# A nanobody against an archaeal dihydroneopterin aldolase

The surface that this nanobody covers on an archaeal dihydroneopterin aldolase is largely helical, with a short stretch of strand and several loops alongside. The structures and outcomes described here are all computed predictions, not measurements.

Target sequence: MPGDRETLADSRFRCNDRERACFEAGIKMATIYHQFVGTPFCERNVGDLEKTIAECIKVQPYVRDAEVSIRRGCGDKEDQYSYTSLTGDMIDATVVVELGGASVKAVMRYDAELGYPLMYIEDIQ

Starting nanobody sequence: QVQLQESGGGLVQPGGSLRLSCAASGFTVSKAIMYWVRQAPEKGLEWVSTIFPDDGNTYYKDSVKGRFTVSRDNAKNTLYLQMNSLKPEDAAQYYCAAIVFSGYGIYSYRGQGTQVTVSS

Folding the sequences together gives this model.
């Protein structure tokens, strides 16, 4: 019954399409943070990482579009061989979720005034 | 159920070679970010090598370039790390790691590791 699992899961939600779209967008933002933060990368492969994160999010339920940009730090010469681990403040991400008639754009972006990466809903239609 | 099982570690002299294997189940290695990290005693995790999904682009920490080769065998669903010209500083516990994605979700995994010892 793999095809019926989505229908059963949908039946658990006691909210309207806009409310659920916001929830789903929040899950996608949190997924980027919790599953990719800590991933090692270097200047030569940051493009592959950006593309891979975006493609991985795009295959998730209700995602219409995803874009990921990683702010690159300079190579660090402390260990003689530069790489770094992905942190939340390096990530600029946008995810568009469409569910039913609702469309939600969520972002993850370092906010310099707050001093941390903020995940928020930028637009609801 | 996702599992990663490393093997192939052991004791080798400087200049020697080892091939580490990471047998994966529950996902397709060619559709995941697969990477090797290592940890020497009382050190943090250190990145060694990554192979990206699909195109299979590979990347290495500078100190292992030319000595180590990461690869995968899709028929066996196994990730490899060929380590040549081993040095004492390569001694560590080596871990296979994966970021696995599907329409069902995205999850990060790391195996239990295999020990590489280089004795002079």
């Amino acid at each position: 019954m793999p095809g019926d699992r989505e229908t059963l899961a949908d039946s658990r939600f006691r909210c309207n399409d806009r409310e659920r779209a916001c929830f789903e967008a929040g899950i996608k933002m949190a997924t980027i943070y919790h599953q990719f933060v800590g991933t090692p990368f270097c200047e030569r492969n940051v493009g592959d990482l950006e593309k891979t994160i975006a493609e991985c999010i795009k295959v998730q339920p209700y995602v219409r579009d995803a874009e990921v940009s990683i702010r690159r730090g300079c190579g660090d010469k402390e260990d003689q061989y530069s790489y770094t681990s992905l942190t939340g403040d390096m990530i600029d991400a946008t995810v568009v979720v469409e569910l039913g008639g609702a469309s939600v754009k969520a972002v993850m972006r370092y906010d310099a005034e707050l001093g941390y990466p903020l995940m928020y809903i930028e637009d609801i239609q | 159920q996702v599992q990663l099982q490393e093997s192939g570690g052991g004791l080798v002299q400087p200049g020697g070679s080892l091939r580490l294997s990471c047998a994966a189940s529950g996902f397709t290695v060619s559709k995941a970010i697969m990477y090797w990290v290592r940890q020497a005693p009382e050190k943090g995790l250190e990145w060694v090598s990554t192979i990206f999904p699909d195109d299979g682009n590979t990347y290495y920490k500078d100190s292992v370039k030319g000595r180590f080769t990461v690869s995968r065998d899709n028929a066996k669903n196994t990730l490899y790390l060929q380590m040549n010209s081993l040095k004492p500083e390569d001694a560590a516990q080596y871990y296979c790691a994966a970021i696995v994605f599907s329409g069902y979700g995205i999850y990060s995994y790391r195996g239990q590791g295999t020990q590489v010892t280089v004795s002079s």

Numbering is sequential along each chain and follows no antibody scheme. Each round compares one variant with the current lead, the highest-ranked design so far, which at first is the starting nanobody.

## CDR1 and CDR3 against the target's helices

What does Ile33Asp do in CDR1, where the binder's isoleucine rests against target Thr52?

The variant ranks lower than the starting design and is dropped. It cannot be placed reliably on the target, so its contacts are unknown. One plausible cost is that a carboxylate must shed water to occupy a space that suits a hydrocarbon.

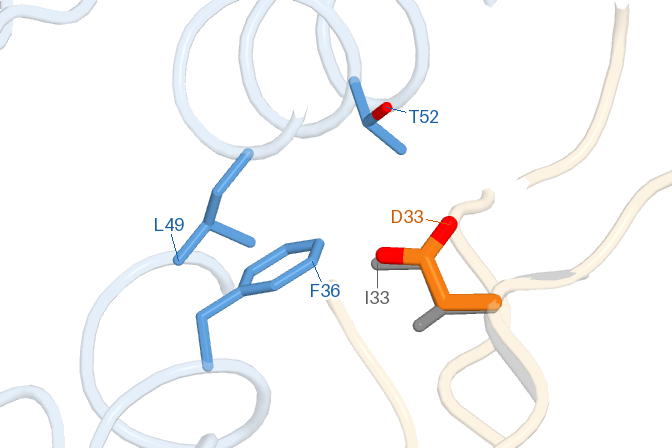
Ile33Asp is laid onto the earlier design's pose, with the old side chain gray, the new one orange, and target Phe36, Leu49 and Thr52 blue. Dashes in these pictures mark polar contacts in a single prediction; a bond that most other predictions lack is treated as absent in the text.

In CDR3, binder Phe101 lies against target Phe36, Thr52 and Cys56. How does Phe101Arg fare?

The ranking hardly moves, and the current lead stays. Arginine leans on target Val59 instead, while binder Tyr104 gains contact with target Pro61 and binder Ser102 loses its backbone hydrogen bond to target Gln60. These gains and losses may roughly cancel.

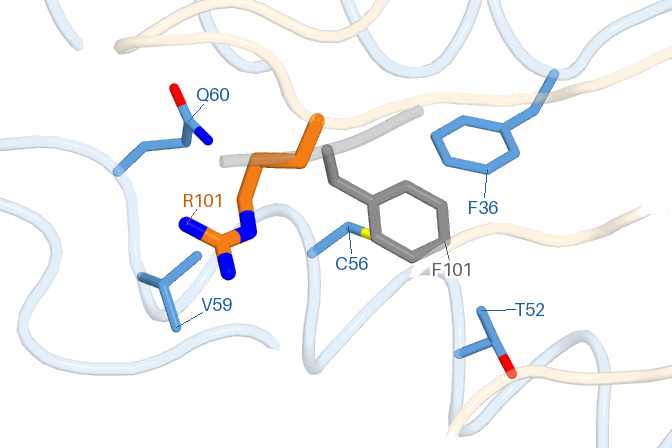
Phe101Arg is shown with target Phe36, Thr52, Cys56, Val59 and Gln60.

Binder Gly103, also in CDR3, only grazes target Val59, Gln60 and Pro61. What follows from Gly103Lys?

This edit is predicted to boost binding greatly, and the variant becomes the current lead. Lysine brushes the same residues and target Met1, while binder Phe101 loses contact with target Phe36. Such light contacts do not explain the gain, though replacing a flexible glycine may steady the loop.

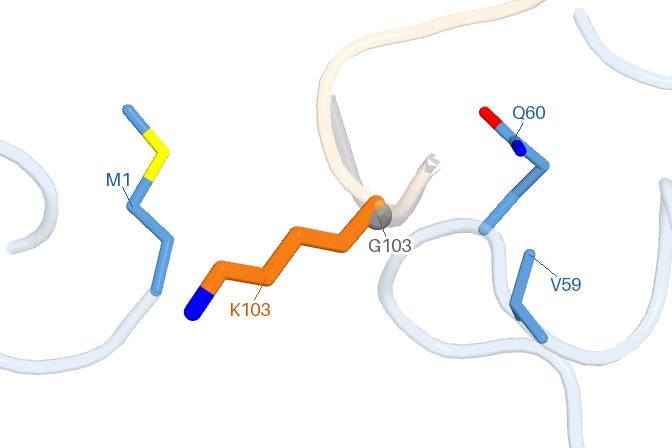
Gly103Lys is shown with target Met1, Val59 and Gln60.

How does Ile106Thr compare, given that this CDR3 isoleucine nestles among target Thr31, Gln35, Phe36, Cys56, Ile57 and Gln60?

It ranks far lower and is set aside. Threonine reaches only Gln35 and Phe36, and binder Ser108 loses its backbone hydrogen bond to target Gln35, although binder Phe101 regains target Phe36. The shorter, more polar side chain probably leaves a largely nonpolar pocket underfilled.

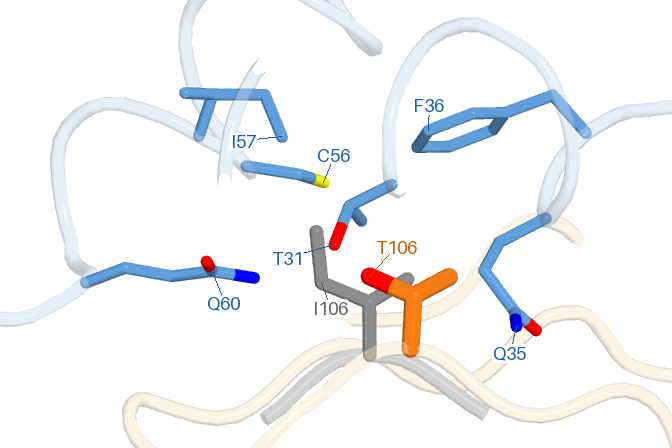
Ile106Thr is shown among target Thr31, Gln35, Phe36, Cys56, Ile57 and Gln60.

Back in CDR1, binder Ile33 still touches target Thr52. What comes of Ile33Leu?

The variant is predicted to bind much more tightly and takes over as the current lead, now carrying Gly103Lys+Ile33Leu. Leucine only skims target Thr39 and Leu49, while binder Ser108 gains a further hydrogen bond to target Gln35. Leucine's own contacts hardly account for the result. Moving the branch point away from the backbone may let the surrounding interface settle more comfortably.

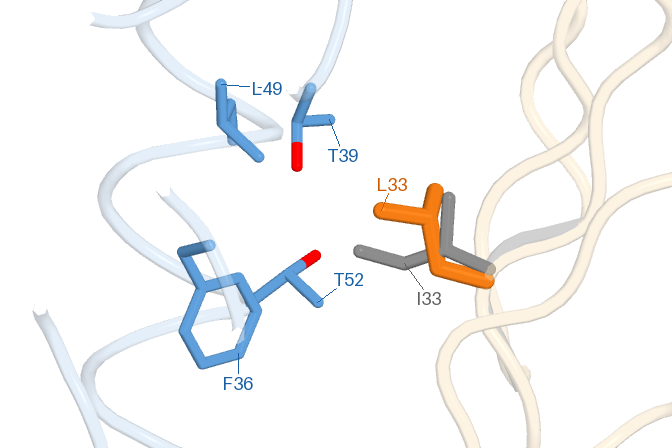
Ile33Leu is shown with target Phe36, Thr39, Leu49 and Thr52.

What happens when Ile106His puts a ring where the binder's isoleucine meets target Thr31, Gln35, Phe36, Cys56, Ile57 and Gln60?

The calculation strongly disfavors it, so isoleucine stays. Histidine makes a backbone hydrogen bond to Gln35 but no longer reaches Ile57 or Gln60. Binder Phe101 picks up target Phe36 and Thr52, binder Trp47 loses its contact with target Cys42, and binder Ser108 gives up its added hydrogen bond. A flat, polar ring seems a poor match for a pocket that accepts a branched hydrocarbon.

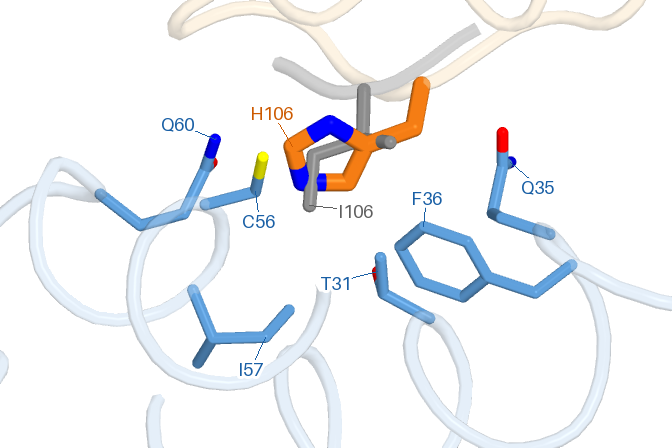
Ile106His is shown among target Thr31, Gln35, Phe36, Cys56, Ile57 and Gln60.

Binder Ser102 in CDR3 makes a backbone hydrogen bond to target Gln60. Where does Ser102Tyr rank?

It ranks far below the current lead and is not kept. The backbone bond survives, binder Phe101 gains target Phe36 and Thr52, and binder Tyr104 gains target Pro61, so the contacts leave the drop unexplained. Perhaps a larger side chain pushes the loop into a less favorable shape.

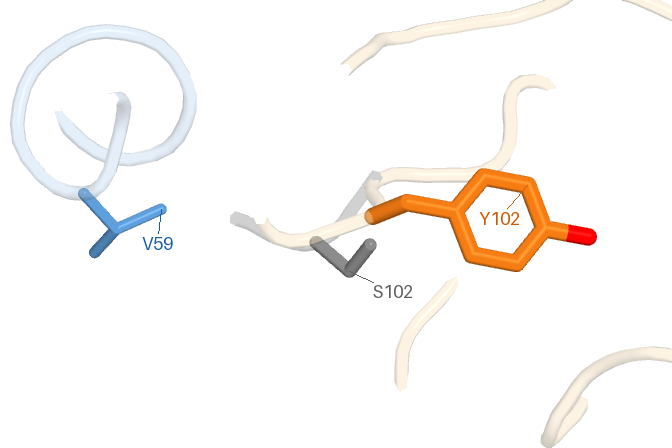
Ser102Tyr is shown beside target Val59.

## The edge of CDR2, the target's strand and the neighboring helices

What is the effect of Asp55Gly in CDR2, where the binder's aspartate has no lasting contact with the target?

The edit is predicted to be harmless, but it brings no clear gain and is not carried forward. Glycine likewise finds no steady partner, though binder Leu33 now rests on target Thr52. Position 55 probably lies outside the working interface.

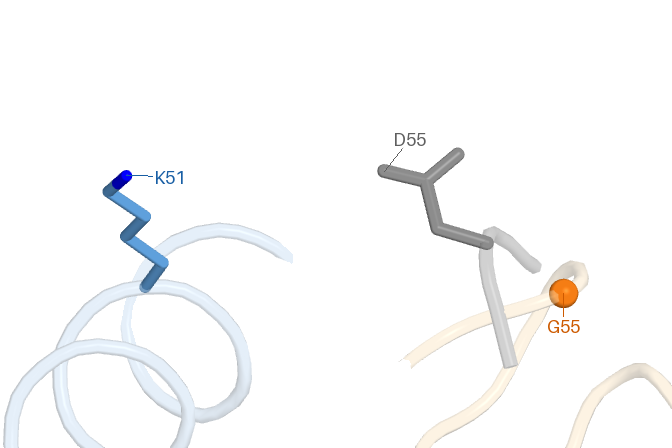
Asp55Gly is shown with target Lys51.

Binder Tyr35 in CDR1 sits against Pro40 on the target's strand. How does Tyr35Asn turn out?

Predicted binding is sharply diminished, and tyrosine stays. Asparagine scarcely reaches Pro40, and binder Trp47 loses target Cys42. Aromatic rings stack well on proline, and a short amide probably cannot supply the same broad surface.

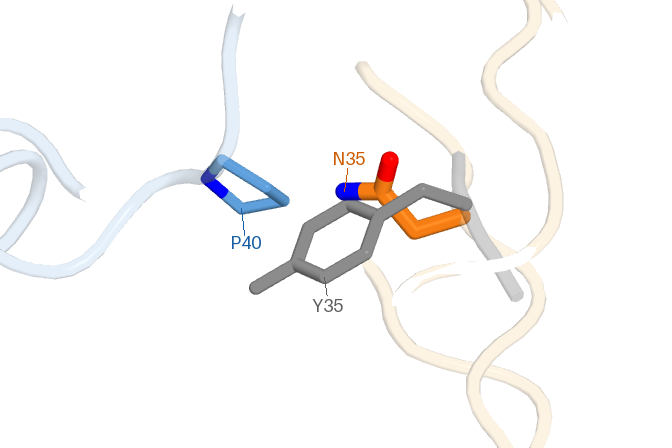
Tyr35Asn is shown beside target Pro40.

In the current lead, binder Phe101 presses only on target Cys56. What does Phe101Gln do?

The two designs rank about level, so the current lead stands. Glutamine keeps the Cys56 contact, while binder Trp47 loses target Cys42. Together with the arginine round, this suggests that position 101 does not need an aromatic ring.

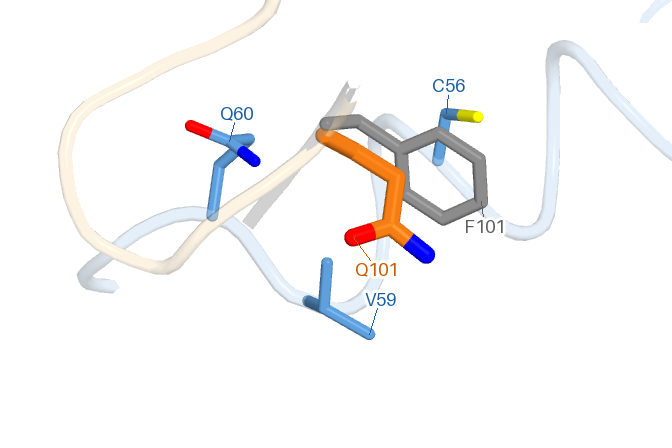
Phe101Gln is shown with target Cys56, Val59 and Gln60.

Binder Ser108 in CDR3 holds target Gln35 through backbone and side-chain hydrogen bonds. How does the calculation treat Ser108Thr?

It is neither favored nor disfavored, and serine is retained. Threonine keeps the backbone bond and lies against Gln35 in place of the other bond, apparently an even trade.

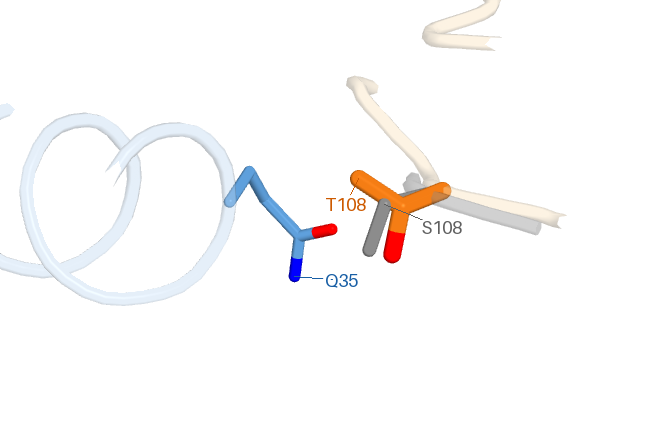
Ser108Thr is shown beside target Gln35.

What results from Leu33Trp in CDR1, where the binder's leucine lightly touches target Thr39 and Leu49?

The variant ranks far lower, and leucine stays. The prediction settles on no dependable arrangement of the complex, so no new contacts can be described. Tryptophan may be too bulky for a site that, across the residues tried, seems to prefer a medium-sized aliphatic group.

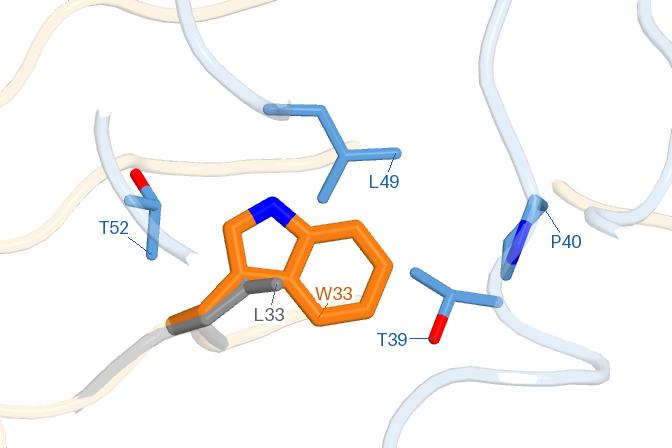
Leu33Trp is laid onto the earlier design's pose, with target Thr39, Pro40, Leu49 and Thr52.

Binder Tyr107 in CDR3 makes glancing contact with target Gln35. How does Tyr107Ile compare?

Predicted binding is essentially unchanged, and the edit is not adopted. Isoleucine touches Gln35 just as faintly, which suggests that neither side chain contributes much to the interface.

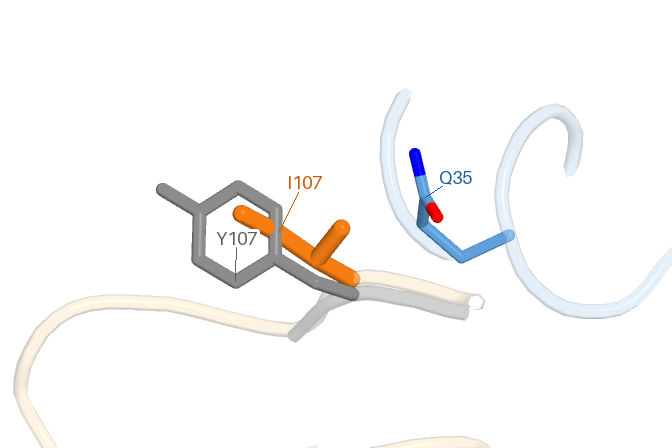
Tyr107Ile is shown beside target Gln35.

What does Ile106Asn do at the binder position surrounded by target Thr31, Gln35, Phe36, Cys56, Ile57 and Gln60?

This variant is predicted to bind much more weakly and is dropped. Asparagine contacts only Gln35, with which it forms a backbone hydrogen bond. Binder Gly105 loses its backbone bond to target Gln60, and binder Ser108 loses its bonds to target Gln35, although binder Phe101 gains target Phe36 and Thr52. As with threonine and histidine, a polar replacement appears to fill the pocket poorly and unsettle the adjoining loop.

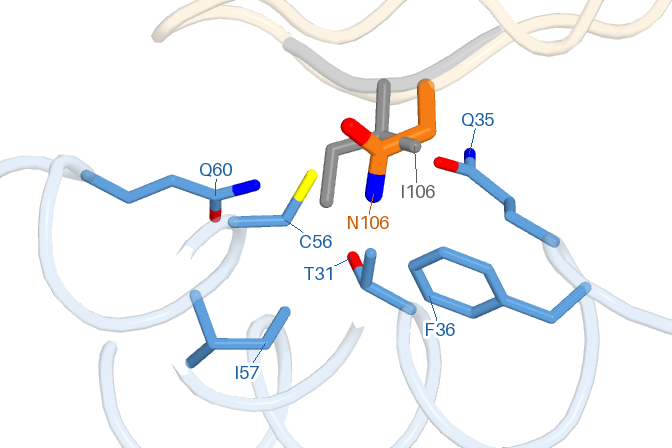
Ile106Asn is shown among target Thr31, Gln35, Phe36, Cys56, Ile57 and Gln60.

## Around target Asp48 and Gln60

In CDR2, binder Phe52 covers target Asn45, Asp48 and Leu49. How does Phe52Lys fare?

The edit is predicted to be very harmful, so phenylalanine remains. Lysine forms a salt bridge with Asp48 but leaves Asn45 and Leu49. Binder Asn57 loses its hydrogen bond to target Asp48, while binder Leu45 gains a backbone bond to target Tyr83. The charge pair probably cannot repay the loss of the ring's broad contact.

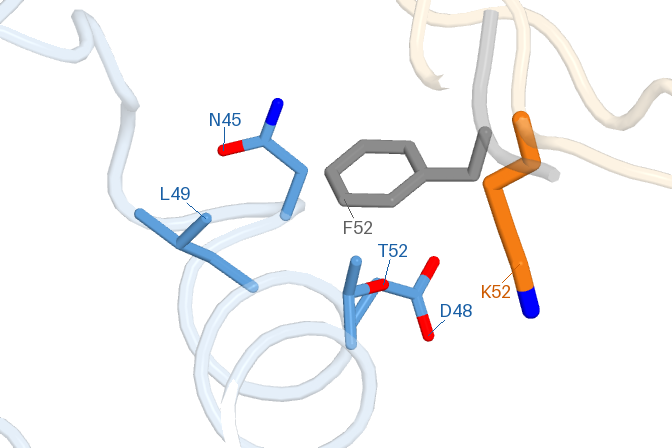
Phe52Lys is shown with target Asn45, Asp48, Leu49 and Thr52.

What comes of Asn57Arg, which replaces the CDR2 asparagine that hydrogen-bonds to target Asp48?

It ranks about the same as the current lead, which is kept. Arginine makes a salt bridge with Asp48, and binder Leu45 again gains a backbone bond to target Tyr83. One polar link seems to be worth about as much as the other, perhaps because water competes for both.

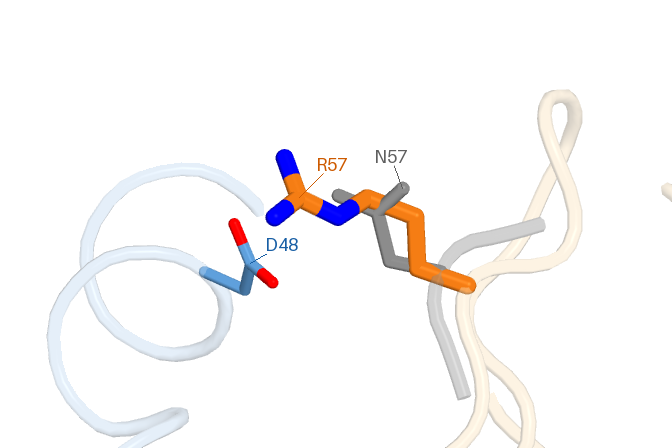
Asn57Arg is shown beside target Asp48.

What follows from Ser102Glu in CDR3, where the binder's serine has a backbone hydrogen bond to target Gln60?

The calculation disfavors it, and serine stays. Glutamate preserves the backbone bond, while binder Trp47 loses target Cys42. That loss also accompanies the neutral Phe101Gln, so it is a weak explanation. Since tyrosine ranks lower here too, the loop may prefer a small residue.

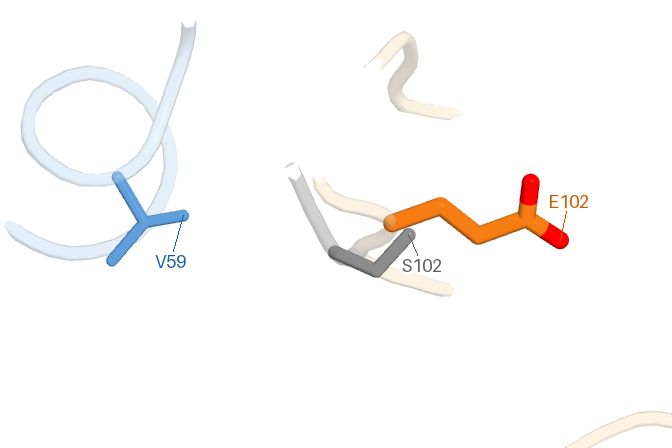
Ser102Glu is shown beside target Val59.

## The whole interface

The best design of the series carries Ile33Leu+Gly103Lys. It ranks far higher than the starting nanobody, and its interface is predicted with confidence.

Its sequence: QVQLQESGGGLVQPGGSLRLSCAASGFTVSKALMYWVRQAPEKGLEWVSTIFPDDGNTYYKDSVKGRFTVSRDNAKNTLYLQMNSLKPEDAAQYYCAAIVFSKYGIYSYRGQGTQVTVSS

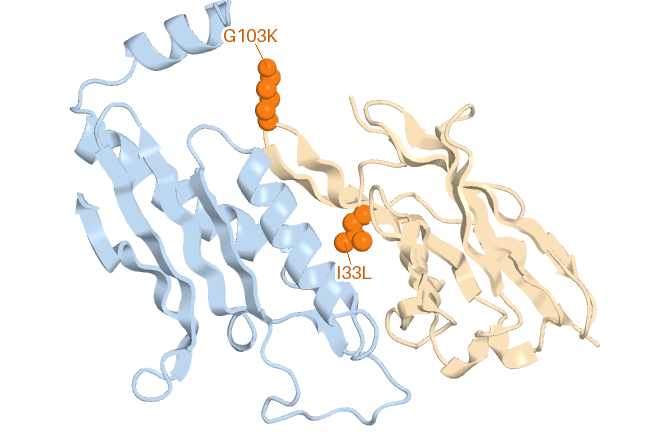
The final complex is shown with the target pale blue, the binder pale orange, and the changed binder side chains, Leu33 and Lys103, as orange spheres.

The predictions favor a binder that keeps three well-fitted, largely nonpolar side chains: Ile106 in the pocket lined by target Phe36, Cys56 and Ile57, Tyr35 on target Pro40, and Phe52 across target Asn45, Asp48 and Leu49. They also favor leucine at binder position 33, lysine over glycine at 103 and a small serine at 102, although direct contacts explain little of these preferences.

In the modelled complex, binder Ser102 and Gly105 form backbone hydrogen bonds to target Gln60, and binder Ser108 bonds to target Gln35. Binder Trp47 lies on target Pro40, Cys42 and Tyr83, binder Tyr59 bonds to target Asp48, and binder Asp62 pairs with target Arg44, but no round tests those three binder residues. Binder positions 55, 57, 101, 107 and 108 tolerate the replacements tried.

On these predictions, the changes to avoid in the binder are polar residues at 106, loss of the rings at 35 and 52, aspartate or a bulky ring at 33, and larger side chains at 102. They also argue against giving up a broad, close-fitting contact for a new salt bridge or hydrogen bond.